# Refining a nanobody against a Flavobacteriales outer membrane protein

The target was an outer membrane protein beta-barrel domain-containing protein from Flavobacteriales.

Target sequence: MKKRIIKTFCLCLLSLGISAQNKFKIALDAGYTYSVLNGNLSNQIDSKYSGRYGFGVNLAGEYMVWKTLFVTTGVSFLQKNYKYKRTGTHSGWYSDYTNNFLSFPLMVGGYILNNPHESKGVWIRIAGGMYSEYWLSRKFDGQYPVFGELQPNNTFPYVEVSDTYDFKKNENQLNRFGYGLQGQVQLGYSFKKFDVYGAYNYQYGLSDINLTNKDKAMKEALCSYMISVGVFYKFD

Starting nanobody, numbered sequentially rather than by an antibody scheme: QVQLQESGGGLVQPGGSLRLSCAASGSVYFIINYGWYRQPPGKQREWVATIIRNGEKKYADSVKGRFAISRDNAKNTVYLQMNDLKPEDTAVYYCNALAPGGYSWGQGTQVTVSS

Predicted structure:
Amino acid sequence: MKKRIIKTFCLCLLSLGISAQNKFKIALDAGYTYSVLNGNLSNQIDSKYSGRYGFGVNLAGEYMVWKTLFVTTGVSFLQKNYKYKRTGTHSGWYSDYTNNFLSFPLMVGGYILNNPHESKGVWIRIAGGMYSEYWLSRKFDGQYPVFGELQPNNTFPYVEVSDTYDFKKNENQLNRFGYGLQGQVQLGYSFKKFDVYGAYNYQYGLSDINLTNKDKAMKEALCSYMISVGVFYKFD
Amino acid sequence: QVQLQESGGGLVQPGGSLRLSCAASGSVYFIINYGWYRQPPGKQREWVATIIRNGEKKYADSVKGRFAISRDNAKNTVYLQMNDLKPEDTAVYYCNALAPGGYSWGQGTQVTVSS
Repeated sequence: MKKRIIKTFCLCLLSLGISAQNKFKIALDAGYTYSVLNGNLSNQIDSKYSGRYGFGVNLAGEYMVWKTLFVTTGVSFLQKNYKYKRTGTHSGWYSDYTNNFLSFPLMVGGYILNNPHESKGVWIRIAGGMYSEYWLSRKFDGQYPVFGELQPNNTFPYVEVSDTYDFKKNENQLNRFGYGLQGQVQLGYSFKKFDVYGAYNYQYGLSDINLTNKDKAMKEALCSYMISVGVFYKFD
Repeated sequence: QVQLQESGGGLVQPGGSLRLSCAASGSVYFIINYGWYRQPPGKQREWVATIIRNGEKKYADSVKGRFAISRDNAKNTVYLQMNDLKPEDTAVYYCNALAPGGYSWGQGTQVTVSS
């Protein structure tokens, strides 16, 4: 088994070495994200997760492997923000979460209209694969009821609270490492040395953000899309 | 998610003092408010005191000036100092905590003020 794995790995490396004569490009894009925590709230009274906007930046490399097919990888800074809120009579109760991630996609894809390495003009590409991510920081801003006597409206007064999550002091609660599936569609225009493009990326989280959750039905994972614009620079 | 354990209850003479403790464990980082409630014999549970993450404190009128709520963040413990105790303060005292997902309650500790 190890000999076959080593031979397969060597053949893949040799293919990349041979494909070093193929076209390569580097991309930088930036845009906005929209994220929501995908989870089961059936054990919570009058609760809802809502999506929130953030921003992101992608630095990616594309390596053409065969005809219109490519492999792409890189590093991204992504905000994956979301809201928790109560509904009904406690609708003043909410938490706005601001989460910053480093994301490391690995995808394969193809150009489905034109190849920008071979022609100028409009092109379309799609890609799919996986990402891994590291949770850089988490903040919350929220409004919460204060225990006490009811207000005349059968409500409690609210207090605003903001704080930053300390991963080091709370290392057994939230999972800093995450992973999931990623899909991409890009529409661009090729000039000779560079392209301009718009991109749609979707990340579907597979990993539970909670380390303490033992019930798979209660798994919580982040889902995000990003709409961005950027430039490719072609090396050839 | 958050577990709470009260302690410090007991029997005390009128005019005496007790200090209740509430130790929190589990997902304690996200606790926004701690509160003390009490349930007198044959009566509904009633609010006593609250301490908010920002340090603000609130008290029921019946205990103002006699009770003091405080917290020790290093120990994740909330205290209720009860002074000048009266027979009407006799109750089971409950600690609770609010976090962004709901409330947690302790099992309670008995306080009896009697001659």

Every structure here was computed rather than measured, as was every gain, loss or tie in binding.

## Step 1: G102R

Predicted binding to the target after G102R was essentially unchanged. In the binder's CDR3, Gly102 had only grazed target Trp93, and arginine merely brushed target Asn43 and Gln44. The long, charged side chain apparently found no firm partner. The starting design remained the running best.

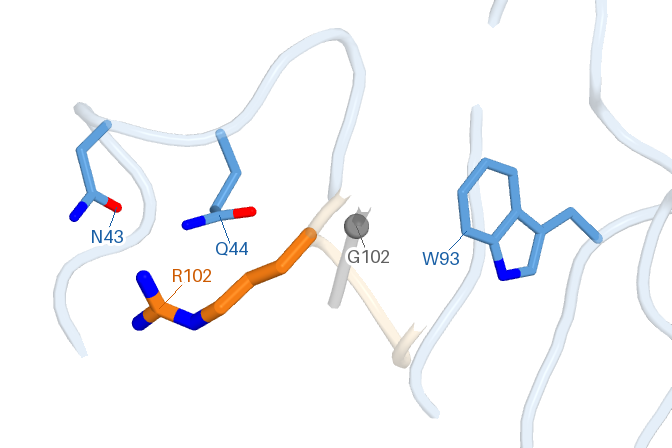
G102R near target Asn43, Gln44 and Trp93, with the old residue gray, the new one orange and target residues blue. These views use one predicted model apiece and draw its polar contacts as dashes; the description keeps to bonds found in a majority of the models.

## Step 2: V28N and I32L

The V28N/I32L mutant was predicted to bind far less avidly than the running best. In CDR1, Val28 had scarcely reached target Gln173, whereas Ile32 had nestled against target Phe140, Tyr144 and Val161. The mutant could not be placed reliably on the target and was dropped. The richer contacts of Ile32 made I32L the likelier culprit, but this step could not separate the substitutions.

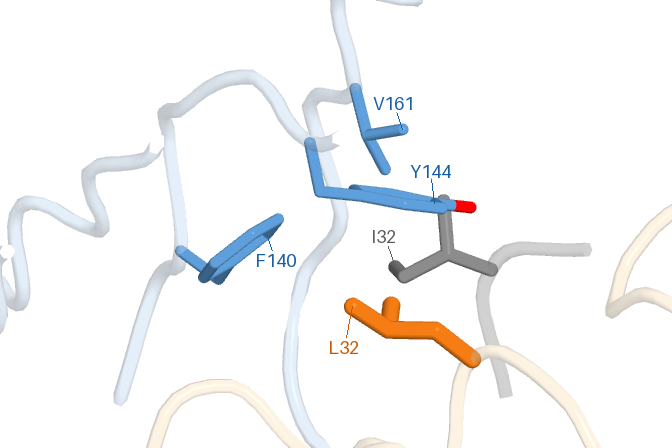
I32L with target Phe140, Tyr144 and Val161.

## Step 3: Y29N and T50S

With Y29N and T50S, the binder was expected to bind much less tightly. Tyr29 in CDR1 had lain against target Thr164, Tyr165 and Asn170 and hydrogen-bonded to the Thr164 backbone. Thr50 in CDR2 had bonded to the backbone of target Phe147. Shrinking either side chain could have removed support, but no trustworthy complex emerged to show how. Neither substitution was kept.

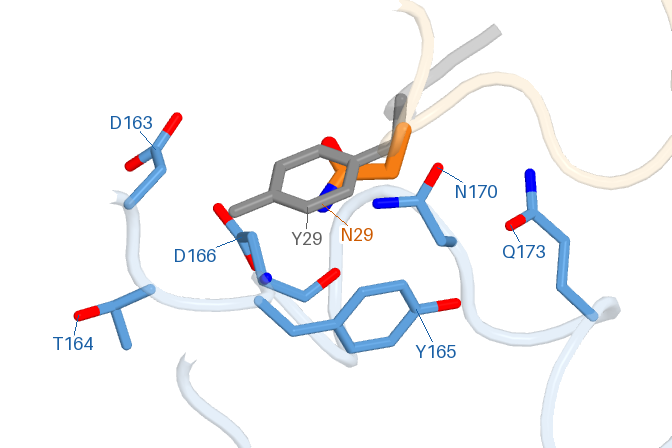
Y29N with target residues including Thr164, Tyr165 and Asn170.

## Step 4: F30L

F30L was flagged as a predicted affinity gain and became the running best. Phe30 in CDR1 had rested on target Phe140 and Tyr165, while leucine only skimmed target Tyr97, so its own contacts did not explain the gain. The benefit may have come through neighboring binder Tyr29. It gave up its Thr164 backbone bond and Asn170 contact on the target, but gained packing with Gln173 and Leu174 and a hydrogen bond to Asn210.

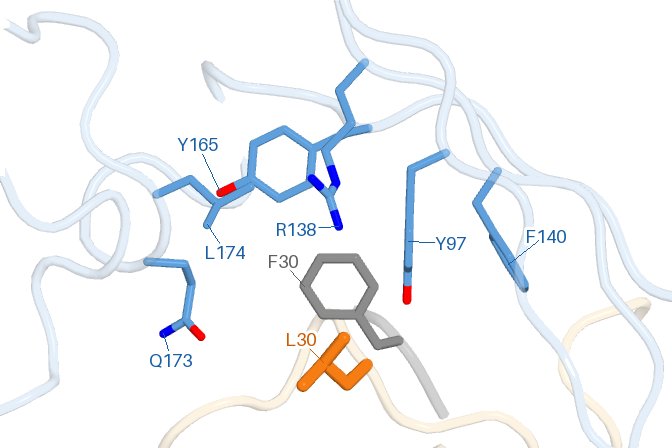
F30L with target residues including Tyr97, Phe140 and Tyr165.

## Step 5: G101E

The G101E variant was computed to be a tighter binder than the running best, and replaced it. Gly101 in CDR3 had made only glancing contact with target Gln44 and Tyr84. Glutamate hydrogen-bonded to target Tyr49 and Tyr97, packed against Tyr49 and Tyr84, and bonded to Tyr84 through its own backbone. Tyrosine hydroxyls are good donors to a carboxylate, which probably explained why this patch suited glutamate.

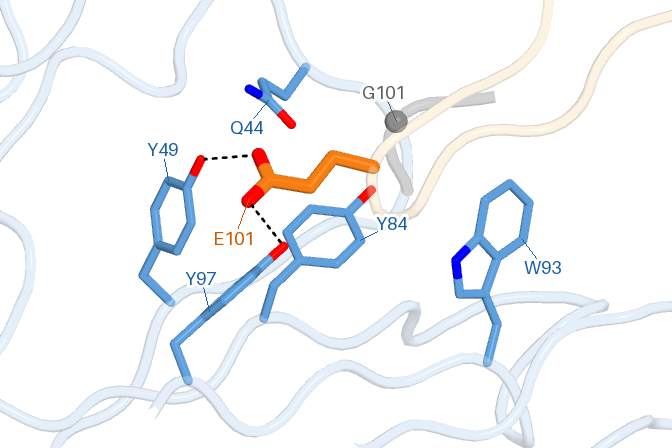
G101E with target residues including Tyr49, Tyr84 and Tyr97.

## Step 6: I52L

Applied to the running best, I52L was predicted to be binding-neutral. In CDR2, isoleucine had leaned on target Val159, and leucine leaned on target Val146 instead. Trading one hydrophobic contact for another seemingly brought no advantage, even with new backbone hydrogen bonds elsewhere. Ile52 stayed.

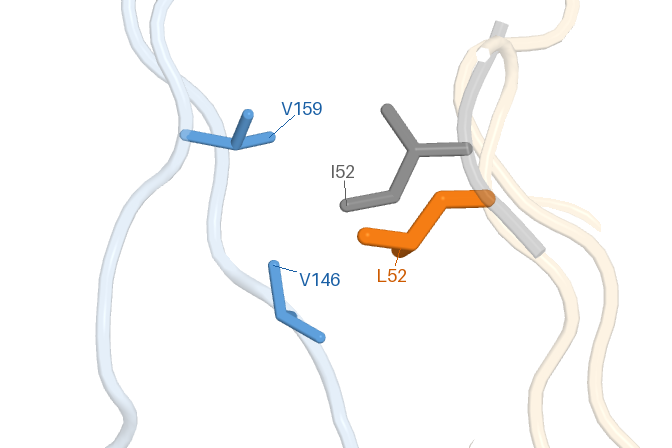
I52L with target Val146 and Val159.

## Step 7: I32L

Predicted binding after I32L alone was sharply reduced. Binder Ile32 had sat against target Phe140, Tyr144 and Val161, and with leucine no dependable binding geometry was found. The two residues are the same size but branch at different carbons, so this hydrophobic patch appeared sensitive to shape. The substitution was rejected, and it could have accounted for step 2 without any effect from V28N.

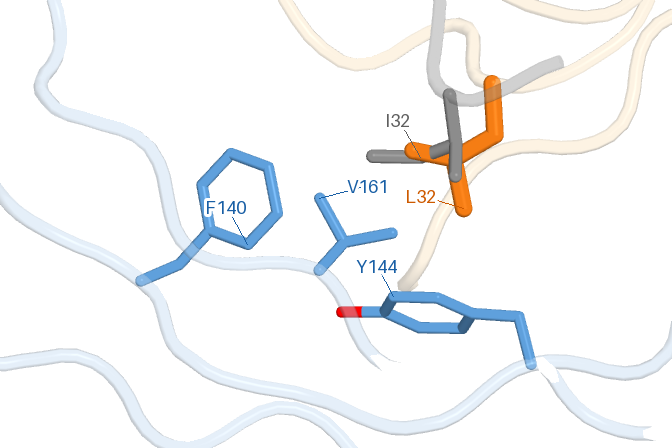
I32L beside target Phe140, Tyr144 and Val161.

## Step 8: L30F and R53Y

The L30F/R53Y mutant was predicted to bind more avidly than the running best, and both substitutions were carried forward. Binder Leu30 had by then settled against target Tyr165, whereas the restored phenylalanine met target Phe140, Val161 and Asp163. In CDR2, position 53 exchanged a salt bridge with target Asp163 for tyrosine packing on Val161.

Aromatic coverage of these strands may have outweighed the lost charge pair, though neither substitution could be credited alone. Taken with step 4, this suggested that the preference at position 30 might depend on its neighbors.

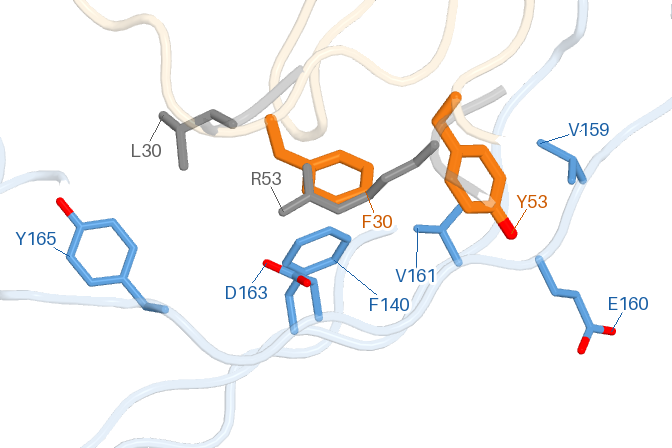
L30F and R53Y with target residues including Phe140, Val161 and Asp163.

## Step 9: Y29I

With Y29I, the binder was expected to bind less tightly. Its Tyr29 had packed against target Phe140 and Tyr165 and hydrogen-bonded to Asp163 and the Tyr165 backbone. Isoleucine touched target Tyr165 and Gln173 but lost those bonds and the Phe140 contact. A short aliphatic side chain probably could not span this aromatic surface, and tyrosine was retained.

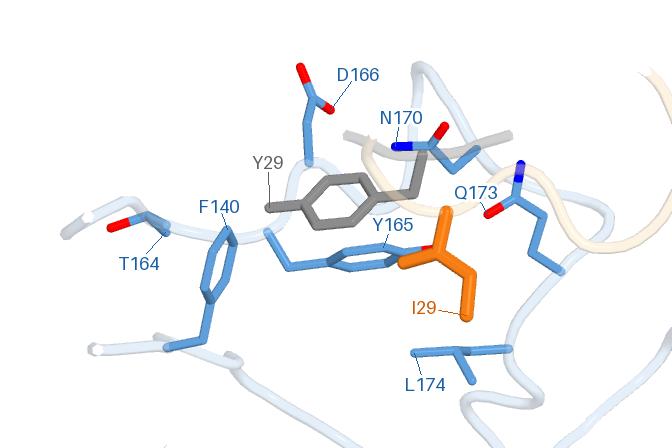
Y29I with target residues including Phe140, Tyr165 and Gln173.

## Step 10: N33W

N33W was flagged as making little difference to predicted affinity. Tryptophan preserved this CDR1 position's hydrogen bond to the backbone of target Pro145 and added packing on Val146 and Phe147. However, binder Leu98 lost its own contact with Phe147, perhaps cancelling the benefit. Asn33 stayed.

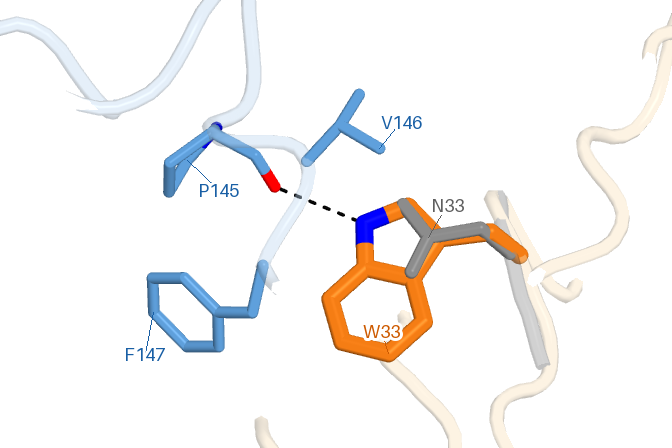
N33W with target Pro145, Val146 and Phe147.

## Step 11: G102E

The G102E variant was computed to bind on par with the running best and was not adopted. Binder Gly102 had lightly touched target Tyr84, Arg86 and Trp93. Glutamate only grazed Trp93 and formed no salt bridge with Arg86. With either charge tolerated, position 102 looked peripheral.

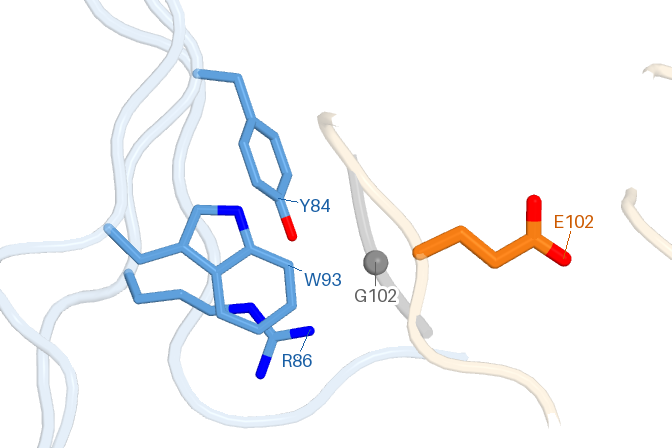
G102E with target Tyr84, Arg86 and Trp93.

## Step 12: Y29W and G102E

Applied together to the running best, Y29W and G102E favored predicted binding, and both were kept. Binder Trp29 gave up tyrosine's hydrogen bonds but held on to target Phe140 and Tyr165 and also reached Tyr97. Binder Glu102 just brushed target Arg86 and Trp93.

Because G102E alone had been neutral in the same background, Y29W probably supplied the gain. Alongside step 9, this suggested that a broad aromatic face mattered more at position 29 than hydrogen bonding.

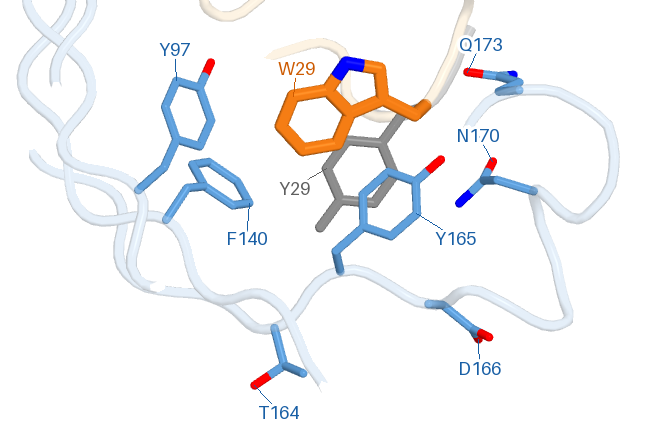
Y29W with target residues including Tyr97, Phe140 and Tyr165.

## Step 13: I52V and Y53V

Modelled binding after I52V and Y53V was about the same. Binder Val52 kept the contacts with target Val146 and Val159, while Val53 still met target Val161 but lost tyrosine's hydrogen bond to the Glu160 backbone. Modest hydrophobic contact seemed sufficient for this part of CDR2. The running best was left as it was.

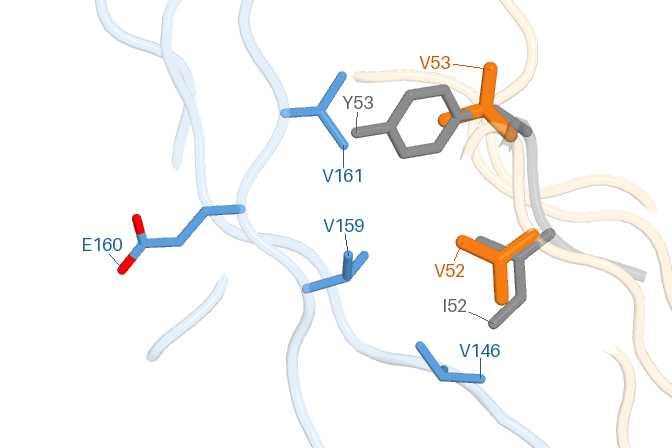
I52V and Y53V with target Val146, Val159, Glu160 and Val161.

## Step 14: I32N and N33F

The I32N/N33F mutant was predicted to bind far less avidly than the running best and was discarded. Binder Asn32 stayed against target Tyr144 but lost Val161. Binder Phe33 gained packing on target Val146 and Phe147 at the cost of the Pro145 backbone bond. Placing a polar amide in a hydrophobic patch and removing that bond were both plausible causes, and neither was tested alone.

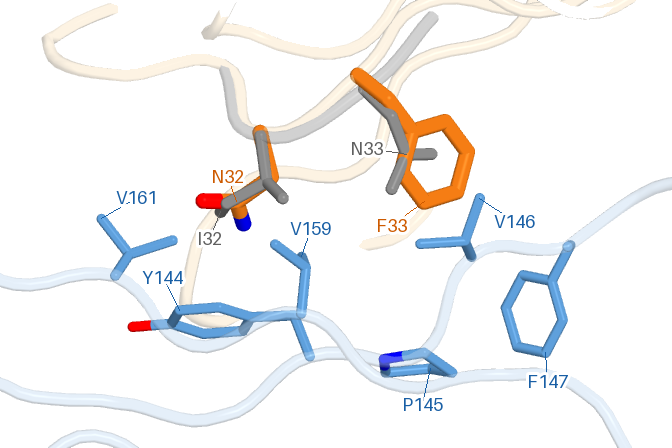
I32N and N33F with target residues including Tyr144, Pro145, Phe147 and Val161.

## Step 15: G26S and L98Y

With G26S and L98Y, the binder was expected to bind much less tightly. Gly26 in CDR1 had barely reached target Gln173, and serine made no lasting contact. In CDR3, Tyr98 kept leucine's contacts with target Trp93, Pro145 and Phe147 but lost Tyr144, while binder Tyr103 came away from Phe147. The bulkier ring may have disturbed this cluster, although an effect of G26S on loop shape could not be excluded. Both were rejected.

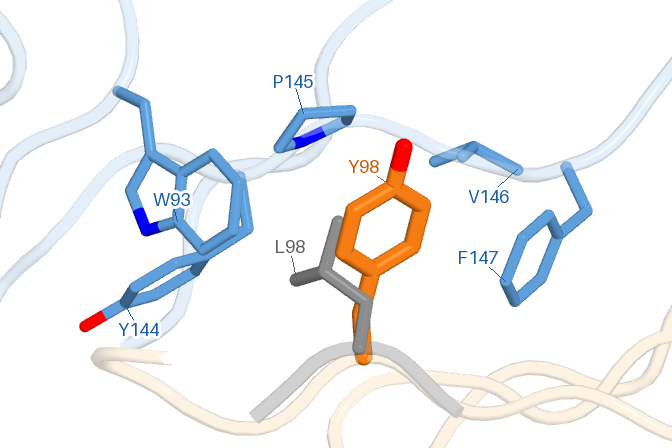
L98Y with target residues including Trp93, Tyr144, Pro145 and Phe147.

## The resulting design

The overall best came from step 12 and differed from the start by Y29W, R53Y, G101E and G102E. It was predicted to bind far better than the starting nanobody, with a confidently modelled interface.

Final sequence: QVQLQESGGGLVQPGGSLRLSCAASGSVWFIINYGWYRQPPGKQREWVATIIYNGEKKYADSVKGRFAISRDNAKNTVYLQMNDLKPEDTAVYYCNALAPEEYSWGQGTQVTVSS

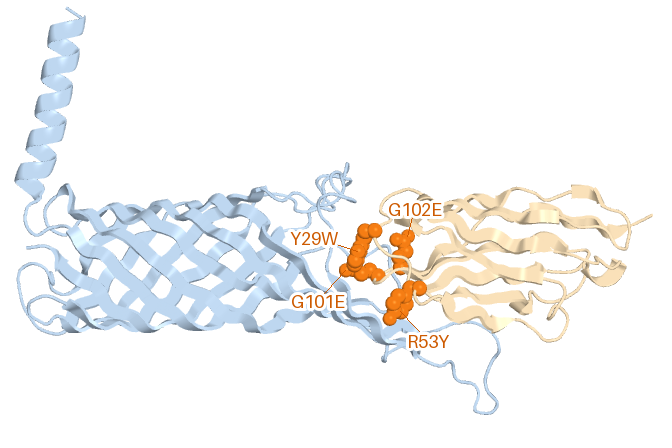
The whole final complex, with the target pale blue, the binder pale orange and side chains that differ from the start as orange spheres.

## What this target wants from a binder

In CDR1, the predictions favored a large aromatic at position 29, with tryptophan spanning target Tyr97, Phe140 and Tyr165, and isoleucine at 32 against target Tyr144 and Val161. In CDR3, they favored glutamate at 101, hydrogen-bonded to target Tyr49 and Tyr97. The best design also retained Leu98 and Tyr103 against target Trp93 and Phe147, and Asn33 and Thr50 bonded to the target backbone at Pro145 and Phe147, respectively.

Other binder positions looked more forgiving. Positions 52 and 53 accepted several side chains able to pack on the target's valines, position 30 held leucine or phenylalanine in different improved designs, and 102 tolerated either charge.

The predictions argued most directly against leucine at 32 and isoleucine at 29. They also strongly disfavored Y29N/T50S, I32N/N33F and G26S/L98Y, though only as pairs. Those results suggested avoiding small polar residues at 29 and 32 and extra bulk at 98.